# Side-chain swaps in a nanobody designed against an AbiEi antitoxin

The target was a Spirochaetota transcriptional regulator, the AbiEi antitoxin of a type IV toxin–antitoxin system, or possibly one domain of it.

Target sequence: MIFSAKQAIEFFAVGYAKPLDRLSRLVNEGKLIRLKRDLYCDDLETPPPSIAPILLQPSYLSFEYALSAHSLIPEAVYSYTSATTGKGKSKDFVTVFGTYTYMDIPLKVYPYGIGFVSNGKFNYYLASPEKALLDRLYKVPGQVRKKDIESLLFDDLRLELDDLVNLDHAFVMEIAPLYGSQTLLCFSNWLAKEKR

Starting nanobody, numbered sequentially along the chain: QVQLVESGGGLVQAGDSLTLSCAASGRTDSVKIMGWFRQHPGKEREFVASIRLDLGVLYYADSVKGRFTISRDDVKNMVYLQMNSLKPEDTAVYYCAAKLVVTFPGRAETYDYWGQGTQVTVSS

The structures here are predictions, and every binding outcome was inferred from them, never measured.

## 1. Gly106Ala, Ala108Pro and Thr110Glu

The first variant made three swaps in the binder's CDR3. Gly106 and Ala108 had no lasting contact with the target, and Thr110 only grazed target Asp168.

Together the swaps were expected to enhance affinity, and this variant became the incumbent. Glu110 formed a salt bridge with target Arg196, while Ala106 and Pro108 stayed clear of the interface. The charge pair may have helped, as may the stiffening that comes from removing a glycine and adding a proline, but their contributions could not be separated.

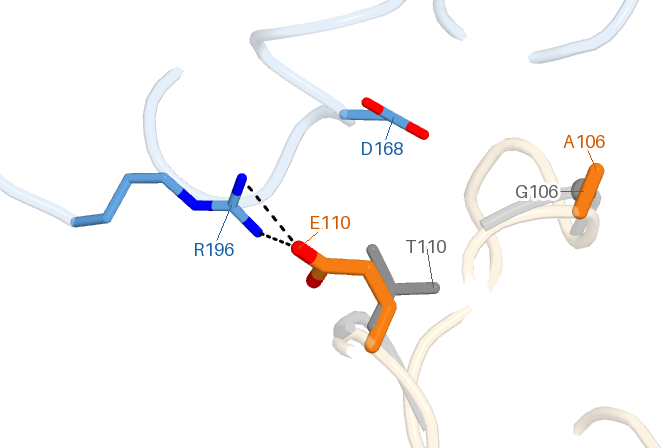
Binder swaps Thr110Glu and Gly106Ala with target Asp168 and Arg196, showing old side chains in gray, new ones in orange and target residues in blue. Each close-up shows one of several predicted models, with close polar atoms joined by dashes; the description keeps to bonds found in a majority of the models.

## 2. Arg52His

In CDR2, Arg52 hydrogen-bonded to target His70 and to the backbone of target Ala69. Histidine took its place.

The swap was expected to reduce affinity sharply, and no reliable binding mode emerged. Histidine is much shorter than arginine and usually neutral, so it probably could not deliver hydrogen-bond donors to the same spot.

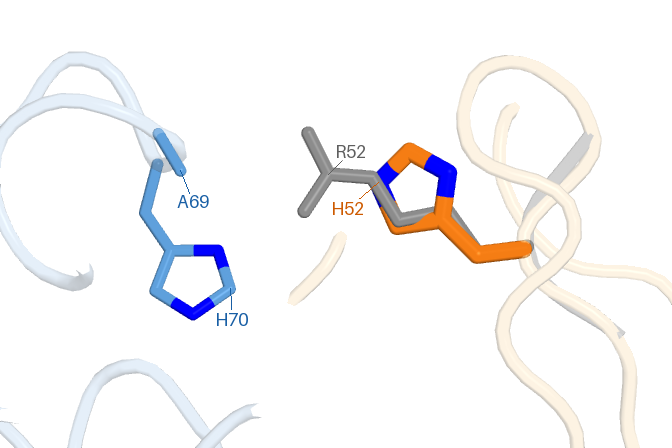
Binder Arg52His overlaid on the earlier pose, with target Ala69 and His70.

## 3. Leu55Arg, Leu58Ala and Val101Tyr

Of these binder residues, Leu58 was the most engaged, lying against target Phe116 and sharing a backbone hydrogen bond with it. Leu55 brushed target Ala69, Val117 and Leu126, and Val101 lightly touched target Asn166.

This combination was expected to reduce affinity greatly, with the nanobody left without a convincing placement. A charge beside nonpolar residues, lost packing on Phe116 and extra bulk near Asn166 were all plausible causes.

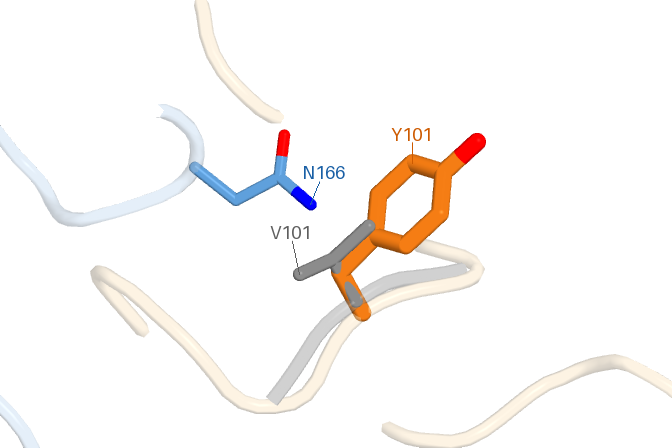
Binder Val101Tyr overlaid on the earlier pose, with target Asn166.

## 4. Phe104Arg

The CDR3 residue Phe104 nestled against target Gly113, Ser128, Asp168 and Phe171, and its backbone hydrogen-bonded to target Glu130. This variant put arginine there.

A large reduction in affinity was expected, and the complex could not be modelled with confidence. The nearby acidic residues might seem to invite a positive charge, but the site appeared to depend more on a broad, flat ring, which a flexible arginine imitates poorly.

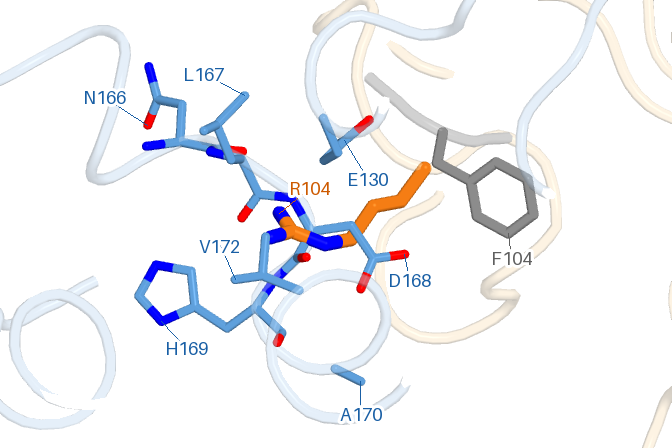
Binder Phe104Arg overlaid on the earlier pose, with target residues including Glu130, Leu167 and Asp168.

## 5. Leu58Gly

This swap removed the side chain of binder Leu58, the residue paired backbone to backbone with Phe116 in a target strand.

On its own it was expected to reduce affinity steeply, and it gave no dependable pose. Glycine can still make a backbone hydrogen bond, so the likely costs were the missing packing against Phe116 and a floppier chain, less inclined to hold the pairing geometry.

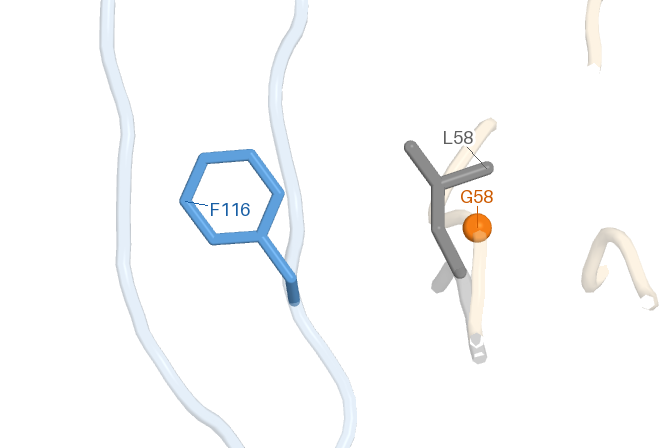
Binder Leu58Gly overlaid on the earlier pose, with target Phe116.

## 6. Val102Pro

Val102, in CDR3, made only glancing contact with target His70 and Pro129. It was exchanged for proline.

The swap was expected to enhance affinity, so the new incumbent carried it along with the first three. Pro102 itself merely skimmed Pro129, but neighboring binder Val101 now packed against target Asn166. Proline restricts the backbone, and it may have set the loop in a shape that presented its neighbors better.

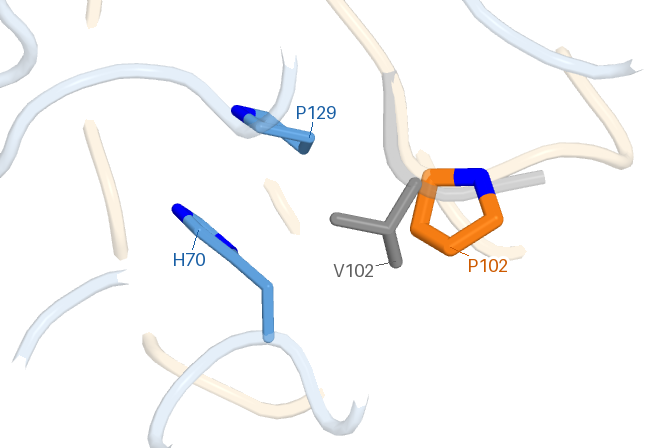
Binder Val102Pro with target His70 and Pro129.

## 7. Phe104Asp

Here aspartate replaced binder Phe104, whose ring still lay against target Gly113, Ser128, Asp168 and Phe171.

Affinity was expected to be much reduced, and no trustworthy complex was obtained. Aspartate offers little surface for packing, and it would have brought a negative charge close to target Asp168 and Glu130. Since arginine had also fared badly, loss of the ring seemed the simpler explanation, with repulsion a possible extra penalty.

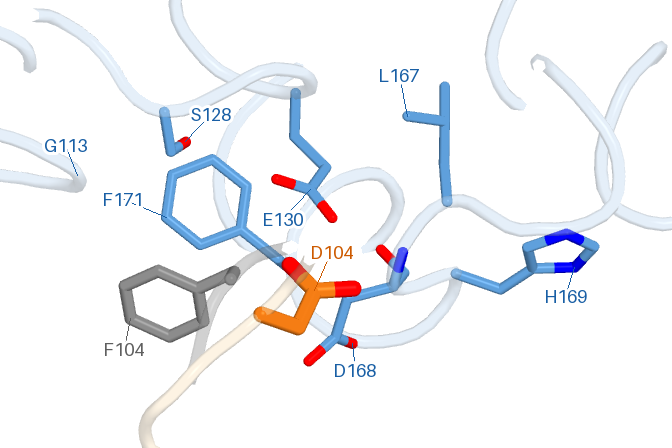
Binder Phe104Asp overlaid on the earlier pose, with target residues including Glu130, Asp168 and Phe171.

## 8. Phe104Arg with Pro102 present

Arginine was tried again, now in the incumbent containing Pro102. Binder Phe104 had the same packing partners as before, and the same backbone hydrogen bond to target Glu130.

Once more the swap was expected to reduce affinity heavily. This time the nanobody adopted a different pose, in which Arg104 packed and formed a salt bridge with target Glu160 and made a backbone hydrogen bond with target Ser71. These contacts belonged to another binding mode and apparently did not compensate for leaving the aromatic site.

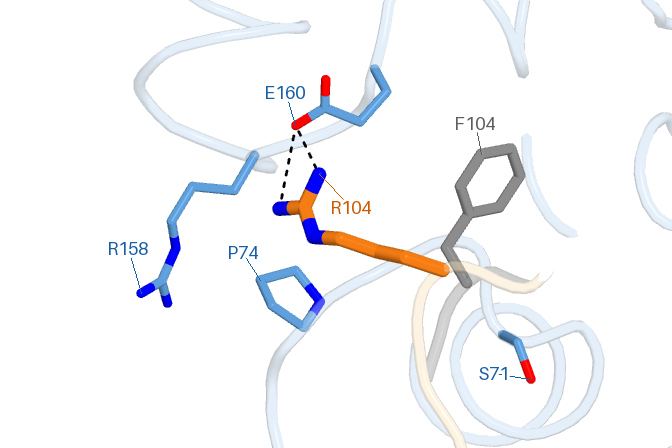
Binder Phe104Arg, with the earlier binder overlaid on the variant's pose, beside target Ser71, Pro74, Arg158 and Glu160.

## 9. Gly56Trp, Val101Leu and Pro102Asp

Binder Gly56 just touched target Phe116 and Val117. In CDR3, Val101 rested on target Asn166 and Pro102 grazed target Pro129.

The three swaps were expected to reduce affinity substantially, and the binding mode became uncertain. Tryptophan may have strained a CDR2 turn that suited glycine, while aspartate gave up the proline's restraint just as its neighbor grew larger. No single swap could be blamed.

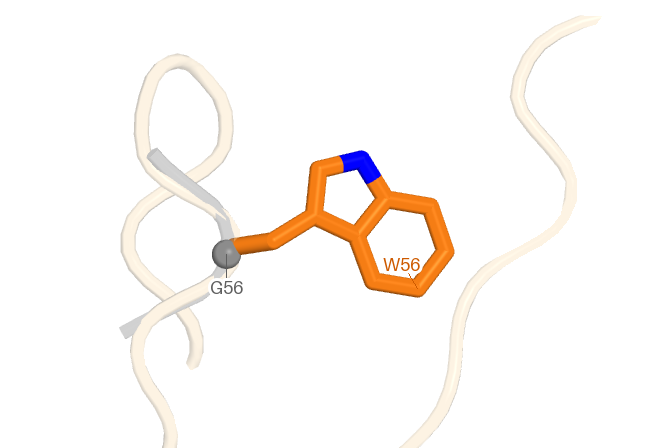
Binder Gly56Trp overlaid on the earlier pose, with no target residue near enough to be drawn.

## 10. Gly56Leu, Leu58Ile and Thr103Gly

This variant altered binder Gly56, at the fringe of target Phe116 and Val117; Leu58, paired with Phe116; and Thr103, which leaned on target Leu167.

It was expected to reduce affinity by a wide margin and yielded no credible placement. Glycine at 103 would have removed side-chain packing and loosened the chain beside binder Phe104. The CDR2 swaps could equally have contributed, since even isoleucine branches differently from leucine.

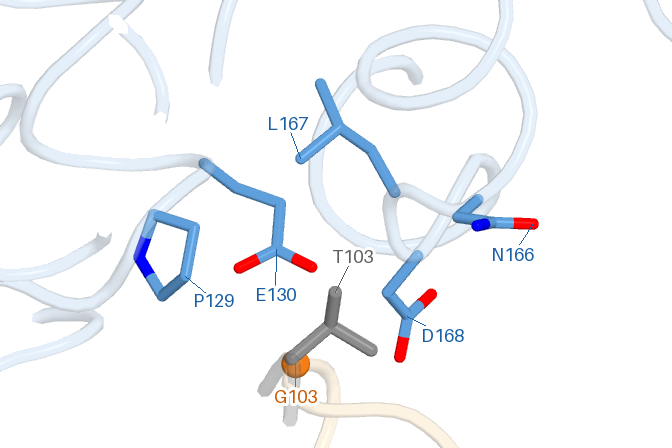
Binder Thr103Gly overlaid on the earlier pose, with target residues including Asn166, Leu167 and Asp168.

## 11. Lys99Ala, Pro102Val and Phe104Tyr

Binder Lys99 had no persistent target contact. Pro102, lightly touching target Pro129, went back to valine, and Phe104 gained a hydroxyl in its site by target Ser128 and Phe171.

The set was expected to reduce affinity severely, with no well-defined pose. Reverting the proline presumably surrendered its earlier benefit, but valine had been compatible with the original pose. That suggested a further cost from the hydroxyl, from losing some structural role of Lys99, or from the combination.

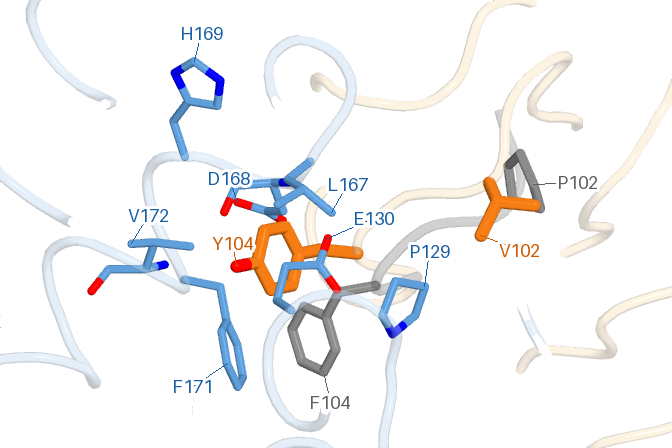
Binder Phe104Tyr and Pro102Val overlaid on the earlier pose, with target residues including Pro129, Glu130 and Phe171.

## 12. Phe104Trp

Tryptophan put a larger ring system where binder Phe104 met target Gly113, Ser128, Asp168 and Phe171.

Affinity was expected to remain about the same, and the incumbent kept its phenylalanine. Trp104 retained all those partners as well as the backbone hydrogen bond to target Glu130. The site seemed able to accommodate a bigger aromatic group, though the added surface found no new partner.

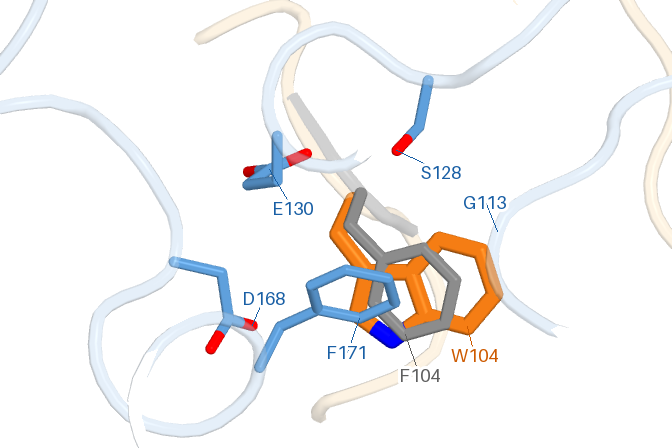
Binder Phe104Trp with target Gly113, Ser128, Glu130, Asp168 and Phe171.

## 13. Lys99Arg, Phe104Leu and Pro108Ala

Neither Lys99 nor Pro108 of the binder contacted the target consistently, whereas Phe104 occupied the site beside target Phe171.

These swaps were expected to reduce affinity drastically, and the nanobody could not be positioned reliably. Leucine is hydrophobic but lacks a flat face, so the result fitted a preference for a ring at 104. The other two swaps might also have reshaped CDR3, leaving that reading tentative.

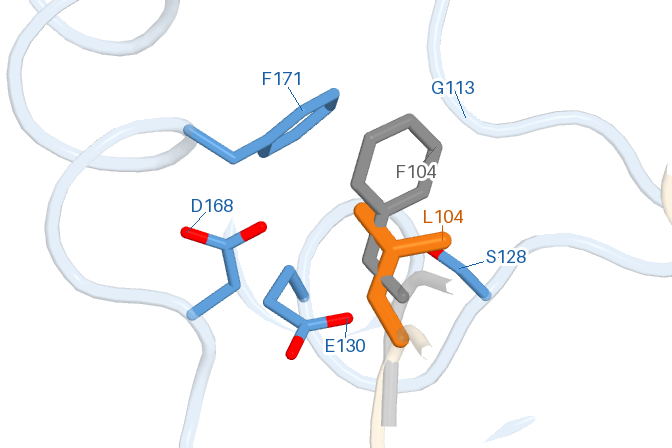
Binder Phe104Leu with target Gly113, Ser128, Glu130, Asp168 and Phe171.

## 14. Leu55His, Leu58Phe and Phe104Tyr

Binder Leu55 now brushed target Ala69, His70, Val117 and Leu126. Leu58 lay against target Phe116, and Phe104 held its usual site, including target Ser128.

The variant was expected to reduce affinity considerably, although many contacts survived. Phe58 kept both the packing and the backbone bond with Phe116. Tyr104 lost only Ser128, and His55 retained light contact with just Ala69 and Val117. A poorer fit around either of the last two was possible, but such modest changes did not fully explain so large a decline.

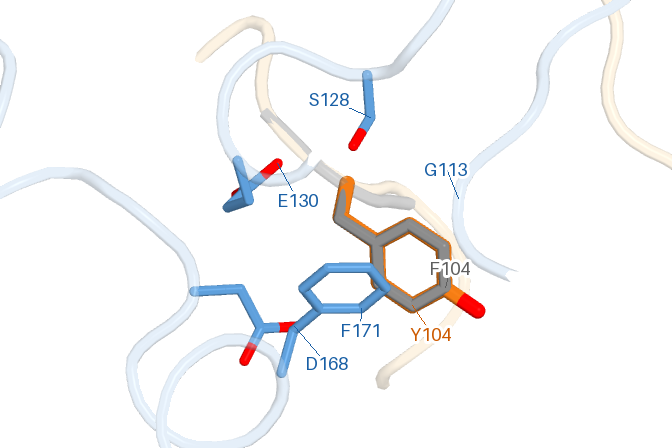
Binder Phe104Tyr with target Gly113, Ser128, Glu130, Asp168 and Phe171.

## 15. Val57Trp, Leu58Met and Thr103Gln

All three original binder residues packed against the target: Val57 on Gly115 and Val117, Leu58 on Phe116, and Thr103 on Leu167.

A major reduction in affinity was expected, and no convincing complex formed in the prediction. Tryptophan may have been too bulky to let CDR2 lie against the target strand. The longer, more flexible methionine and glutamine could also have fitted less snugly.

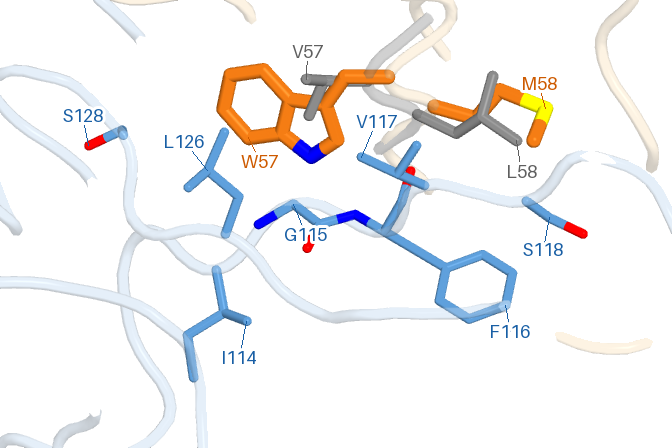
Binder Val57Trp and Leu58Met overlaid on the earlier pose, with target residues including Gly115, Phe116 and Val117.

## 16. Leu55Val

Binder Leu55, with its light contacts to target Ala69, His70, Val117 and Leu126, was shortened by one carbon to valine.

The swap was expected to reduce affinity strongly. Val55 grazed only Val117, suggesting that leucine's reach across this patch mattered more than its faint contacts implied. Histidine had covered less of the same patch, consistent with that idea, although valine's branching next to the backbone might also have disturbed the loop.

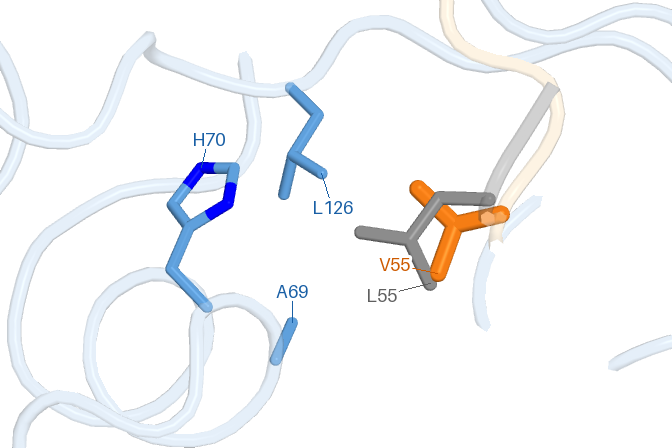
Binder Leu55Val with target Ala69, His70 and Leu126.

## The resulting design

The best design was variant 6, carrying Val102Pro, Gly106Ala, Ala108Pro and Thr110Glu. These swaps were expected to enhance affinity greatly over the starting nanobody, and the interface was predicted with confidence.

Final sequence: QVQLVESGGGLVQAGDSLTLSCAASGRTDSVKIMGWFRQHPGKEREFVASIRLDLGVLYYADSVKGRFTISRDDVKNMVYLQMNSLKPEDTAVYYCAAKLVPTFPARPEEYDYWGQGTQVTVSS

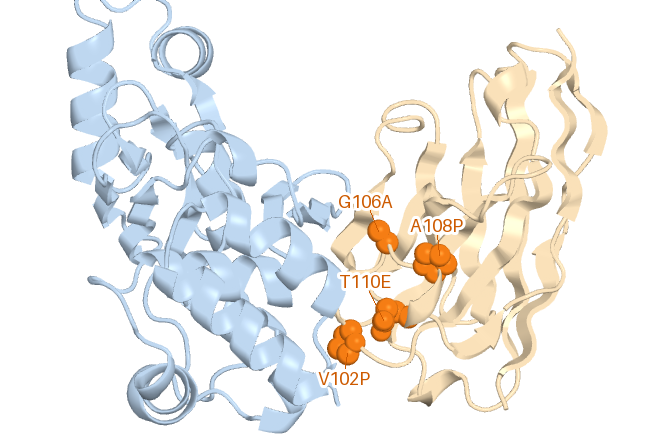
The whole final complex, with the target in pale blue, the binder in pale orange and side chains that differ from the start as orange spheres.

## What the predictions favored against this target

In CDR3, the predictions favored phenylalanine or tryptophan at 104, packed against target Gly113, Ser128, Asp168 and Phe171, with a backbone hydrogen bond to Glu130. Around it, the binder's Val101 rested on target Asn166, Thr103 on Leu167, and Arg107 on Ala170 and Asp168, forming a salt bridge with the latter.

In CDR2, they favored a long hydrogen-bond donor, Arg52, reaching target His70, and leucines at 55 and 58. Binder Val57, Leu58 and Tyr59 lay along the target strand from Ile114 to Val117, with Leu58 supplying both packing and backbone pairing.

The predicted gains came from CDR3 positions with little direct contact: proline at 102, and Ala106, Pro108 and Glu110 as a group. The salt bridge from Glu110 to target Arg196 was not among the final interface's main contacts, so loop shape may have mattered more.

The predictions argued most clearly against arginine or aspartate at 104, histidine at 52, valine at 55 and glycine at 58. Tyrosine or leucine at 104 and bulky residues at 56 or 57 also warranted caution, though they were only tried alongside other swaps.